# Nanobody substitutions against a PfkB domain-containing protein

A phenylalanine near the target's C terminus stands out at this site, touched by the nanobody's framework and by each of its binding loops, CDR1, CDR2 and CDR3. The target is a carbohydrate kinase PfkB domain-containing protein, possibly just one domain of it.

Target sequence: MEIKTIVIGDIFQCYCDDAGAEFKINIDINTAKVDSVGVGDLTIANLIAATKKAKKLFVNYLIDTKSESFFD

Starting nanobody: EVQLVESGGGLVKPGGSLRLSCAASDMVIEFFIVAWFRQAPGKEREFVSAIRISRSIKYADSVKGRFTISRDNAKNSLYLQMNSLRAEDTAVYYCAADNRPRSVYDMQYWGQGTLVTVSS

In silico complex, binder last:
Amino acid sequence: MEIKTIVIGDIFQCYCDDAGAEFKINIDINTAKVDSVGVGDLTIANLIAATKKAKKLFVNYLIDTKSESFFD
Amino acid sequence: EVQLVESGGGLVKPGGSLRLSCAASDMVIEFFIVAWFRQAPGKEREFVSAIRISRSIKYADSVKGRFTISRDNAKNSLYLQMNSLRAEDTAVYYCAADNRPRSVYDMQYWGQGTLVTVSS
């Protein structure tokens, strides 16, 4: 599964391409709510797997760009 | 609209225990720094405990060993177990959440608070 990430305003967007299923996973940075839009042969299994990976990428993005150090 | 709602406050004798809850709506607390703060009458709001996005936990020195912070992602809720309570723990306790860089006391979302009174 190939995933590209971009931040557009307050949206952490993952573009996902998996065996002809192209879709976007959008995570609202302010609420962490997830929304997805797909094209092609989108399966529930592909959506679940991509969503899991997008959430992991979002956590990494937050750690890399948002300071937790003021709680140290 | 994002809401954080605290509950579980009340009157307790010194040495007693209370468990505070914070229910979150319209946001997914798993992906936030989540924290408890408290404010005693006439004092500045102070940090109590937090769970970082990395899942590591921090406690203020004054509560270490007595308070335990926890989170239930399935219930979208944050908790504070308070044991061995003392009069100086008397305060309004606030739930807070943030995933943006800011100061400790400038969290993005705040609850309305729940009063804890520790008195003989």

All structures and binding effects here are computed, not measured. Numbering runs sequentially along each chain, without an antibody scheme. Each candidate makes one substitution in the working design, the best binder so far, and is compared with it.

## 1. F31Y

Q: In CDR1, binder Phe31 rests against target Ala32, Lys55, Phe58 and Val59. What does adding a hydroxyl through F31Y do?

A: Predicted binding is stronger, and F31Y is carried forward. Tyrosine keeps the aromatic ring and the same partners, so the contacts do not explain the gain.

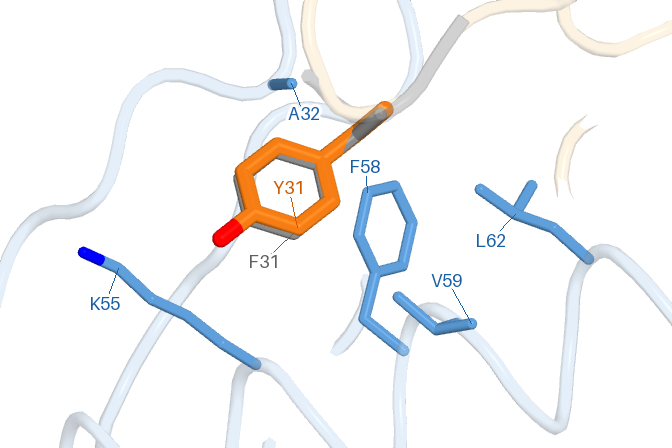
F31Y, with the old side chain gray, the new one orange, and target residues including Ala32, Lys55, Phe58 and Val59 blue. The close-ups each come from a single predicted structure, whose polar contacts are dashed; only those that persist from model to model count as bonds in the text.

## 2. R52L

Q: Binder Arg52, in CDR2, lies against target Glu68 and forms a salt bridge with target Asp72. How does R52L fare?

A: It outperforms in silico and joins the working design. Leucine gives up the salt bridge and touches target Glu68 and Phe71, while binder Ile33 gains contact with Glu68 and binder Pro101 with target Ser67. Nonpolar packing beside the aromatic ring may be worth more than the charge pair.

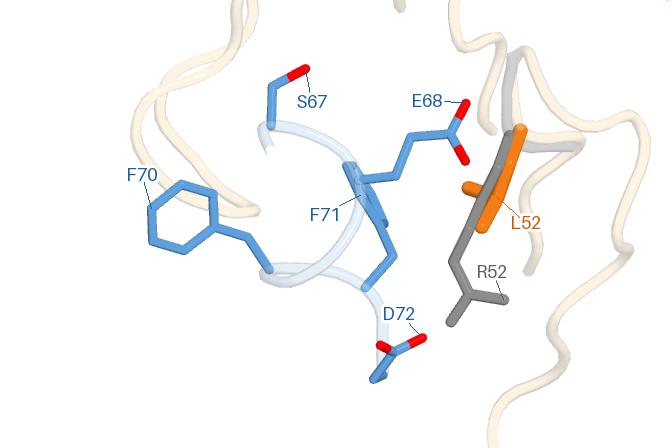
R52L beside target Glu68, Phe71 and Asp72.

## 3. F32V

Q: Binder Phe32, in CDR1, covers target loop residues Asn30 and Thr31. What follows from F32V?

A: Predicted binding is much weaker, so Phe32 stays. Valine reaches only Thr31. Binder Arg100 and Gln108 lose their hydrogen bonds to Asn30, and binder Tyr31 leaves target Ala32. Despite new contacts elsewhere, removing the ring probably loosens the fit along this loop.

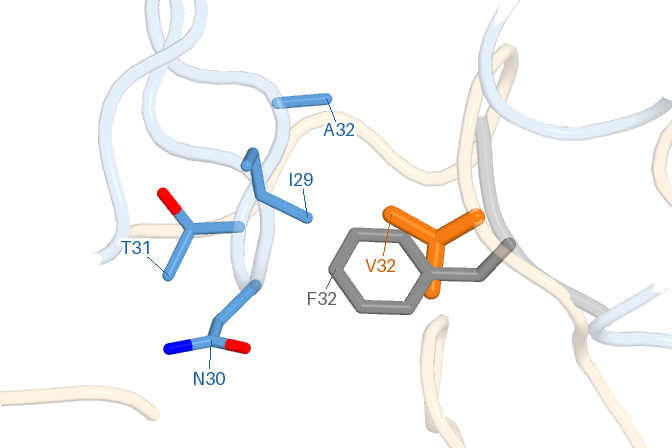
F32V with target Ile29 through Ala32.

## 4. R100S

Q: In CDR3, binder Arg100 forms a salt bridge with target Asp10, touches target Ile29 and hydrogen-bonds to target Asn30. What is the effect of R100S?

A: It is expected to reduce affinity and is set aside. Serine trades those partners for target Lys66, and binder Pro101 loses target Ser67. A short, neutral side chain apparently cannot replace arginine's reach and charge.

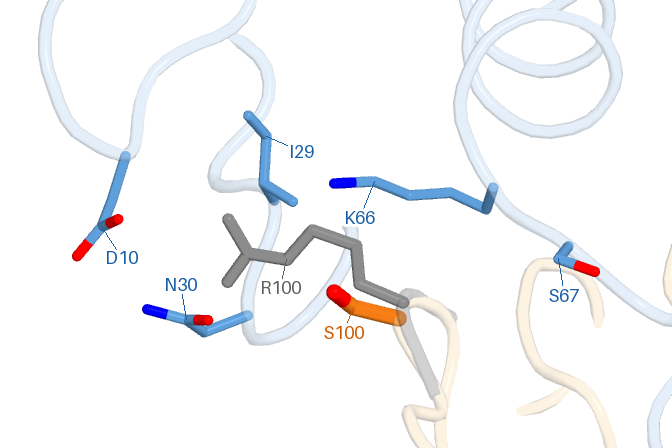
R100S among target Asp10, Ile29, Asn30 and Lys66.

## 5. R100E

Q: R100E reverses the charge of the same arginine, the partner of target Asp10, Ile29 and Asn30. How does this candidate compare?

A: It underperforms by a wide margin in silico, and Arg100 remains. Glutamate forms a salt bridge with target Lys66 instead. Losing the original contacts while bringing negative charge near Asp10 may explain why it costs more than serine.

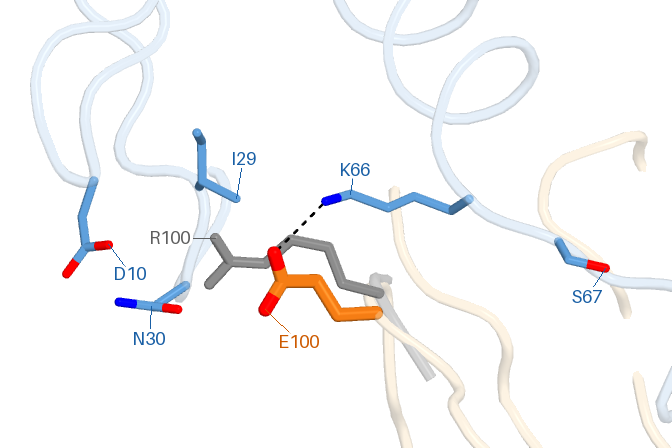
R100E near target Asp10, Asn30 and Lys66.

## 6. V104P

Q: Binder Val104, in CDR3, touches target Phe71. What happens with V104P?

A: Predicted binding is about the same, and the working design keeps valine. Proline contacts target Phe70 as well as Phe71, but these small nonpolar side chains seem to serve equally well.

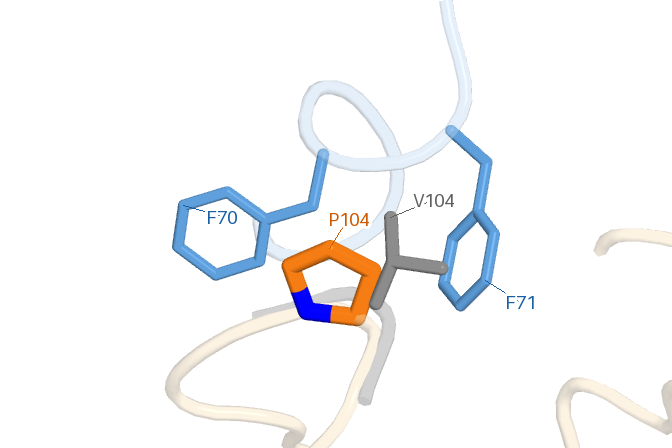
V104P beside target Phe70 and Phe71.

## 7. N99F

Q: Binder Asn99, in CDR3, hydrogen-bonds to the backbone of target Ile29 and leans on target Leu62. What does N99F do?

A: It is expected to reduce affinity sharply and is dropped. The model yields no reliable binding arrangement. Phenylalanine's side chain cannot make the hydrogen bond and may crowd the site.

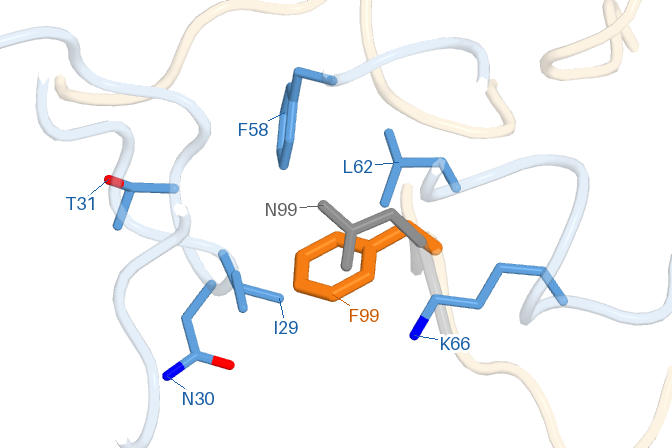
N99F with target Ile29, Phe58 and Leu62.

## 8. N99Y

Q: N99Y puts a hydroxyl-bearing ring where binder Asn99 meets target Ile29 and Leu62. How does it perform?

A: Predicted binding is far weaker, so asparagine stays. The complex is too uncertain to assign contacts. Tyrosine can donate a hydrogen bond, but probably from too far out to replace the short amide.

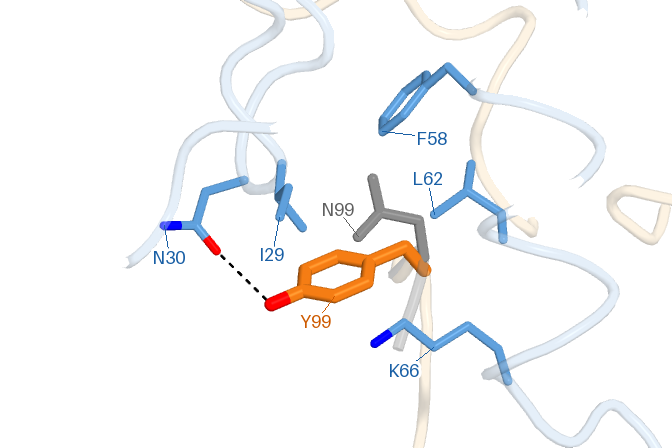
N99Y with target Ile29, Asn30 and Leu62.

## 9. N99W

Q: What if N99W places tryptophan at that same position, next to target Ile29 and Leu62?

A: This candidate greatly underperforms in silico and is not kept. No dependable placement emerges. The indole carries a hydrogen-bond donor, but its bulk and geometry plausibly do not fit.

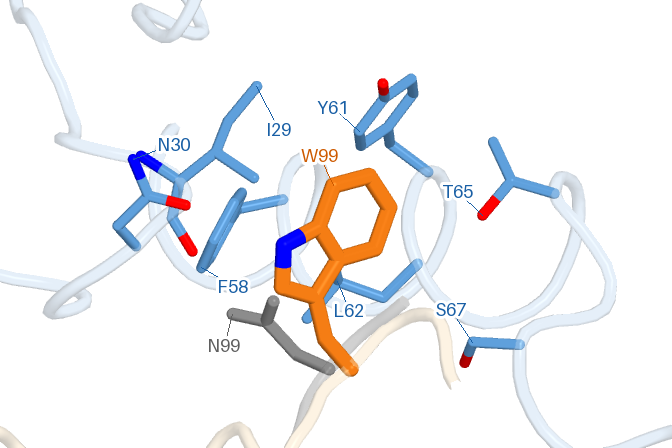
N99W among target Ile29, Phe58, Tyr61 and Leu62.

## 10. Y31E

Q: Binder Tyr31 sits against target Ala32, Lys55, Phe58 and Val59. What comes of Y31E?

A: A large drop in affinity is expected, and Tyr31 is retained. The new contacts cannot be established. Although Lys55 offers a positive charge, the patch is mostly nonpolar and likely suits a ring better than a carboxylate.

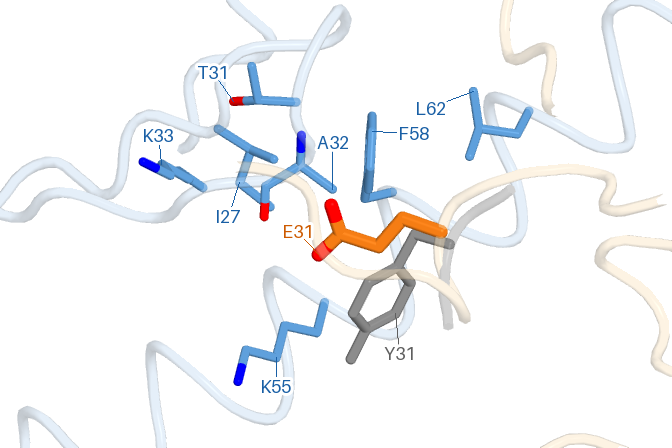
Y31E laid onto the earlier design's pose, with target Ala32, Lys55 and Phe58.

## 11. F32I

Q: How does F32I compare with keeping the binder's Phe32 ring over target Asn30 and Thr31?

A: It underperforms in silico, so the ring stays. Isoleucine touches target Thr31 and Ala32, while binder Gln108 and Tyr109 lose their hydrogen bonds to Asn30. The penalty is smaller than with valine, suggesting that extra bulk partly substitutes for the ring.

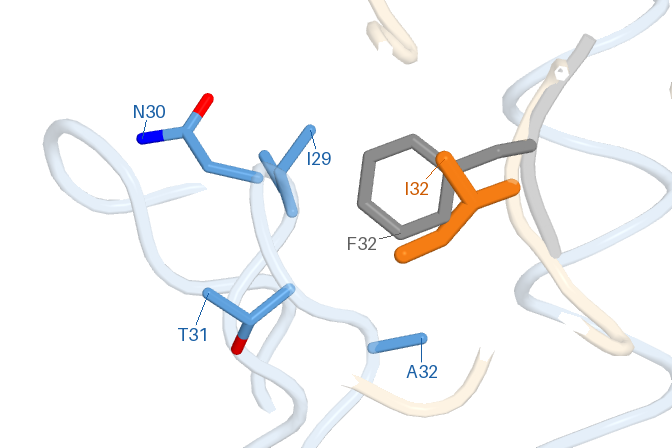
F32I beside target Asn30, Thr31 and Ala32.

## 12. S54I

Q: In CDR2, binder Ser54 hydrogen-bonds to target Glu68 through both backbone and side chain. What does S54I change?

A: Expected affinity is essentially unchanged, and serine remains. Isoleucine loses those bonds and meets target Ile63. Binder Ile53 swaps packing against Ile63 for Glu68, and binder Arg100 loses its salt bridge. New packing may offset the lost polar contacts.

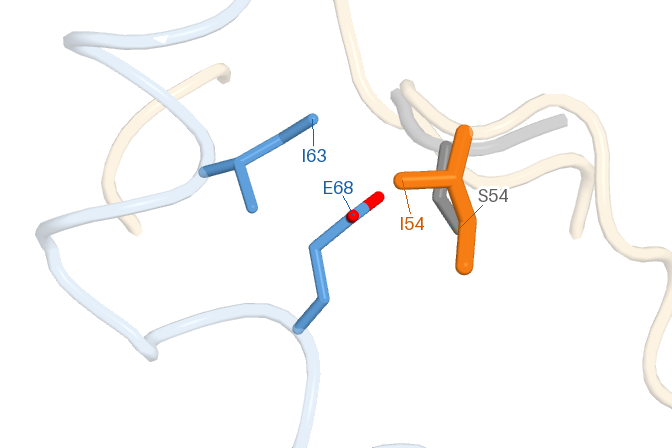
S54I with target Ile63 and Glu68.

## 13. N99M

Q: N99M brings a flexible side chain to binder Asn99's place by target Ile29 and Leu62. What is the result?

A: Predicted binding is much weaker, and the substitution is discarded. No trustworthy arrangement is found. Since methionine fares like the aromatics, the position probably needs asparagine's compact size, its hydrogen bond, or both.

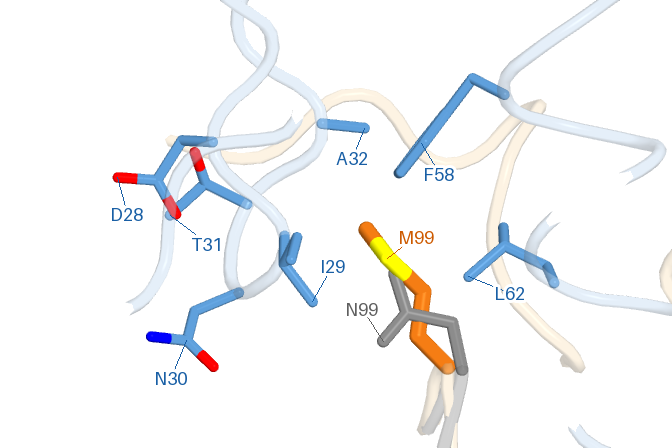
N99M near target Ile29, Asn30 and Leu62.

## 14. M107V

Q: Binder Met107, in CDR3, presses against target Phe71. How does M107V fare?

A: It underperforms heavily in silico, leaving Met107 in place. Valine only grazes target Phe70, binder Phe32 loses target Asn30, and binder Arg100 loses target Ile29. The branched side chain seems too short to reach Phe71.

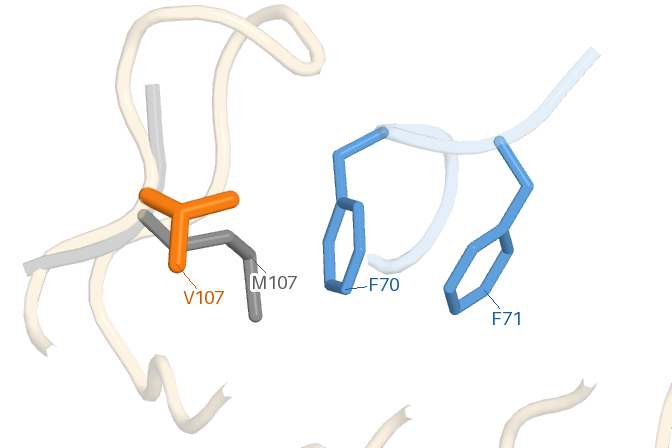
M107V beside target Phe70 and Phe71.

## 15. I33P

Q: Binder Ile33, in CDR1, contacts target Glu68 and Phe71. What follows from I33P?

A: It is expected to reduce affinity greatly and is not adopted. The binding geometry is unresolved. Proline restricts the backbone and removes its amide hydrogen, which could distort CDR1 besides sacrificing isoleucine's packing.

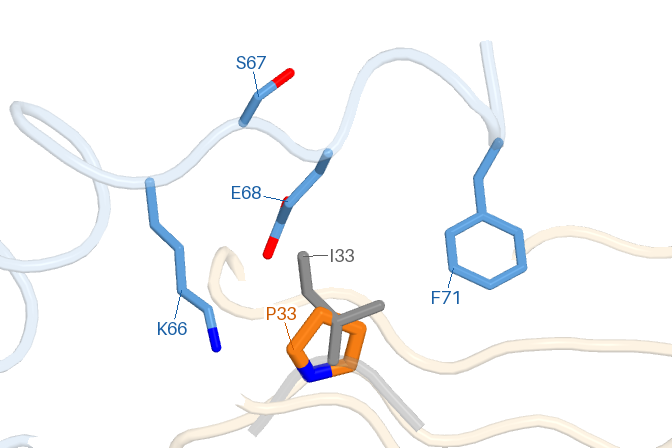
I33P with target Ser67, Glu68 and Phe71.

## 16. V104R

Q: V104R introduces a long, positive side chain where binder Val104 touches target Phe71. What does it do?

A: It is expected to enhance affinity and enters the working design. Arginine still lies against Phe71 and adds hydrogen bonds to the backbone of target Phe70, Phe71 and Asp72. It likely caps exposed carbonyls at the helix end, which neither valine nor proline can do.

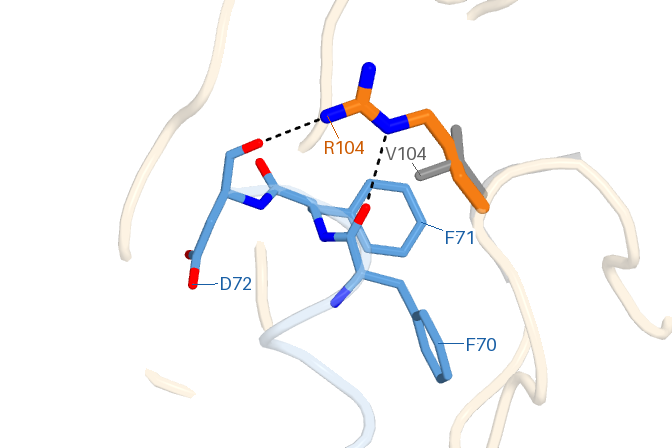
V104R with target Phe70, Phe71 and Asp72.

## The resulting design

The best design overall combines F31Y, R52L and V104R, and its predicted binding is far stronger than that of the starting nanobody, with a confidently modelled interface.

Final sequence: EVQLVESGGGLVKPGGSLRLSCAASDMVIEYFIVAWFRQAPGKEREFVSAILISRSIKYADSVKGRFTISRDNAKNSLYLQMNSLRAEDTAVYYCAADNRPRSRYDMQYWGQGTLVTVSS

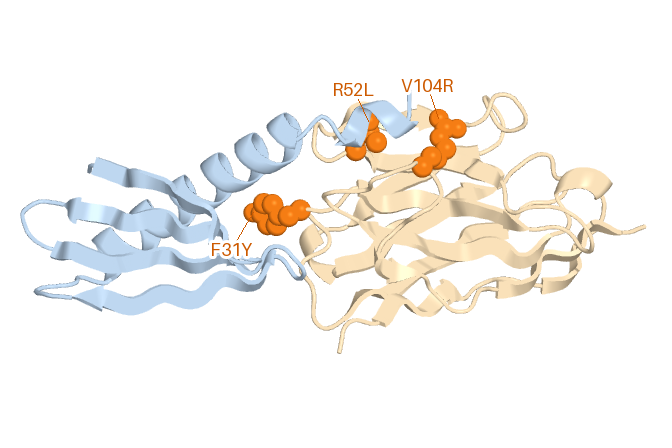
The final complex, with the target pale blue, the binder pale orange and side chains that differ from the start as orange spheres.

## What this target wants

Around target Phe71, the predictions favor nonpolar packing from binder Ile33, Leu52 and the long Met107, with Arg104 bonding to the neighboring target backbone. Framework Phe47 and Ala50 also line this spot, though neither is varied.

Along target Ile29 to Thr31, they favor a large ring at binder position 32, a compact amide at 99 and an arginine at 100 that reaches target Asp10. Binder position 31 is best served by an aromatic, preferably tyrosine, against target Phe58 and Val59.

Isoleucine at binder position 54 and proline at 104 bring no predicted gain. The predictions argue against shrinking binder positions 32 or 107, placing acids at 31 or 100, serine at 100 or proline at 33, and putting bulky side chains at 99.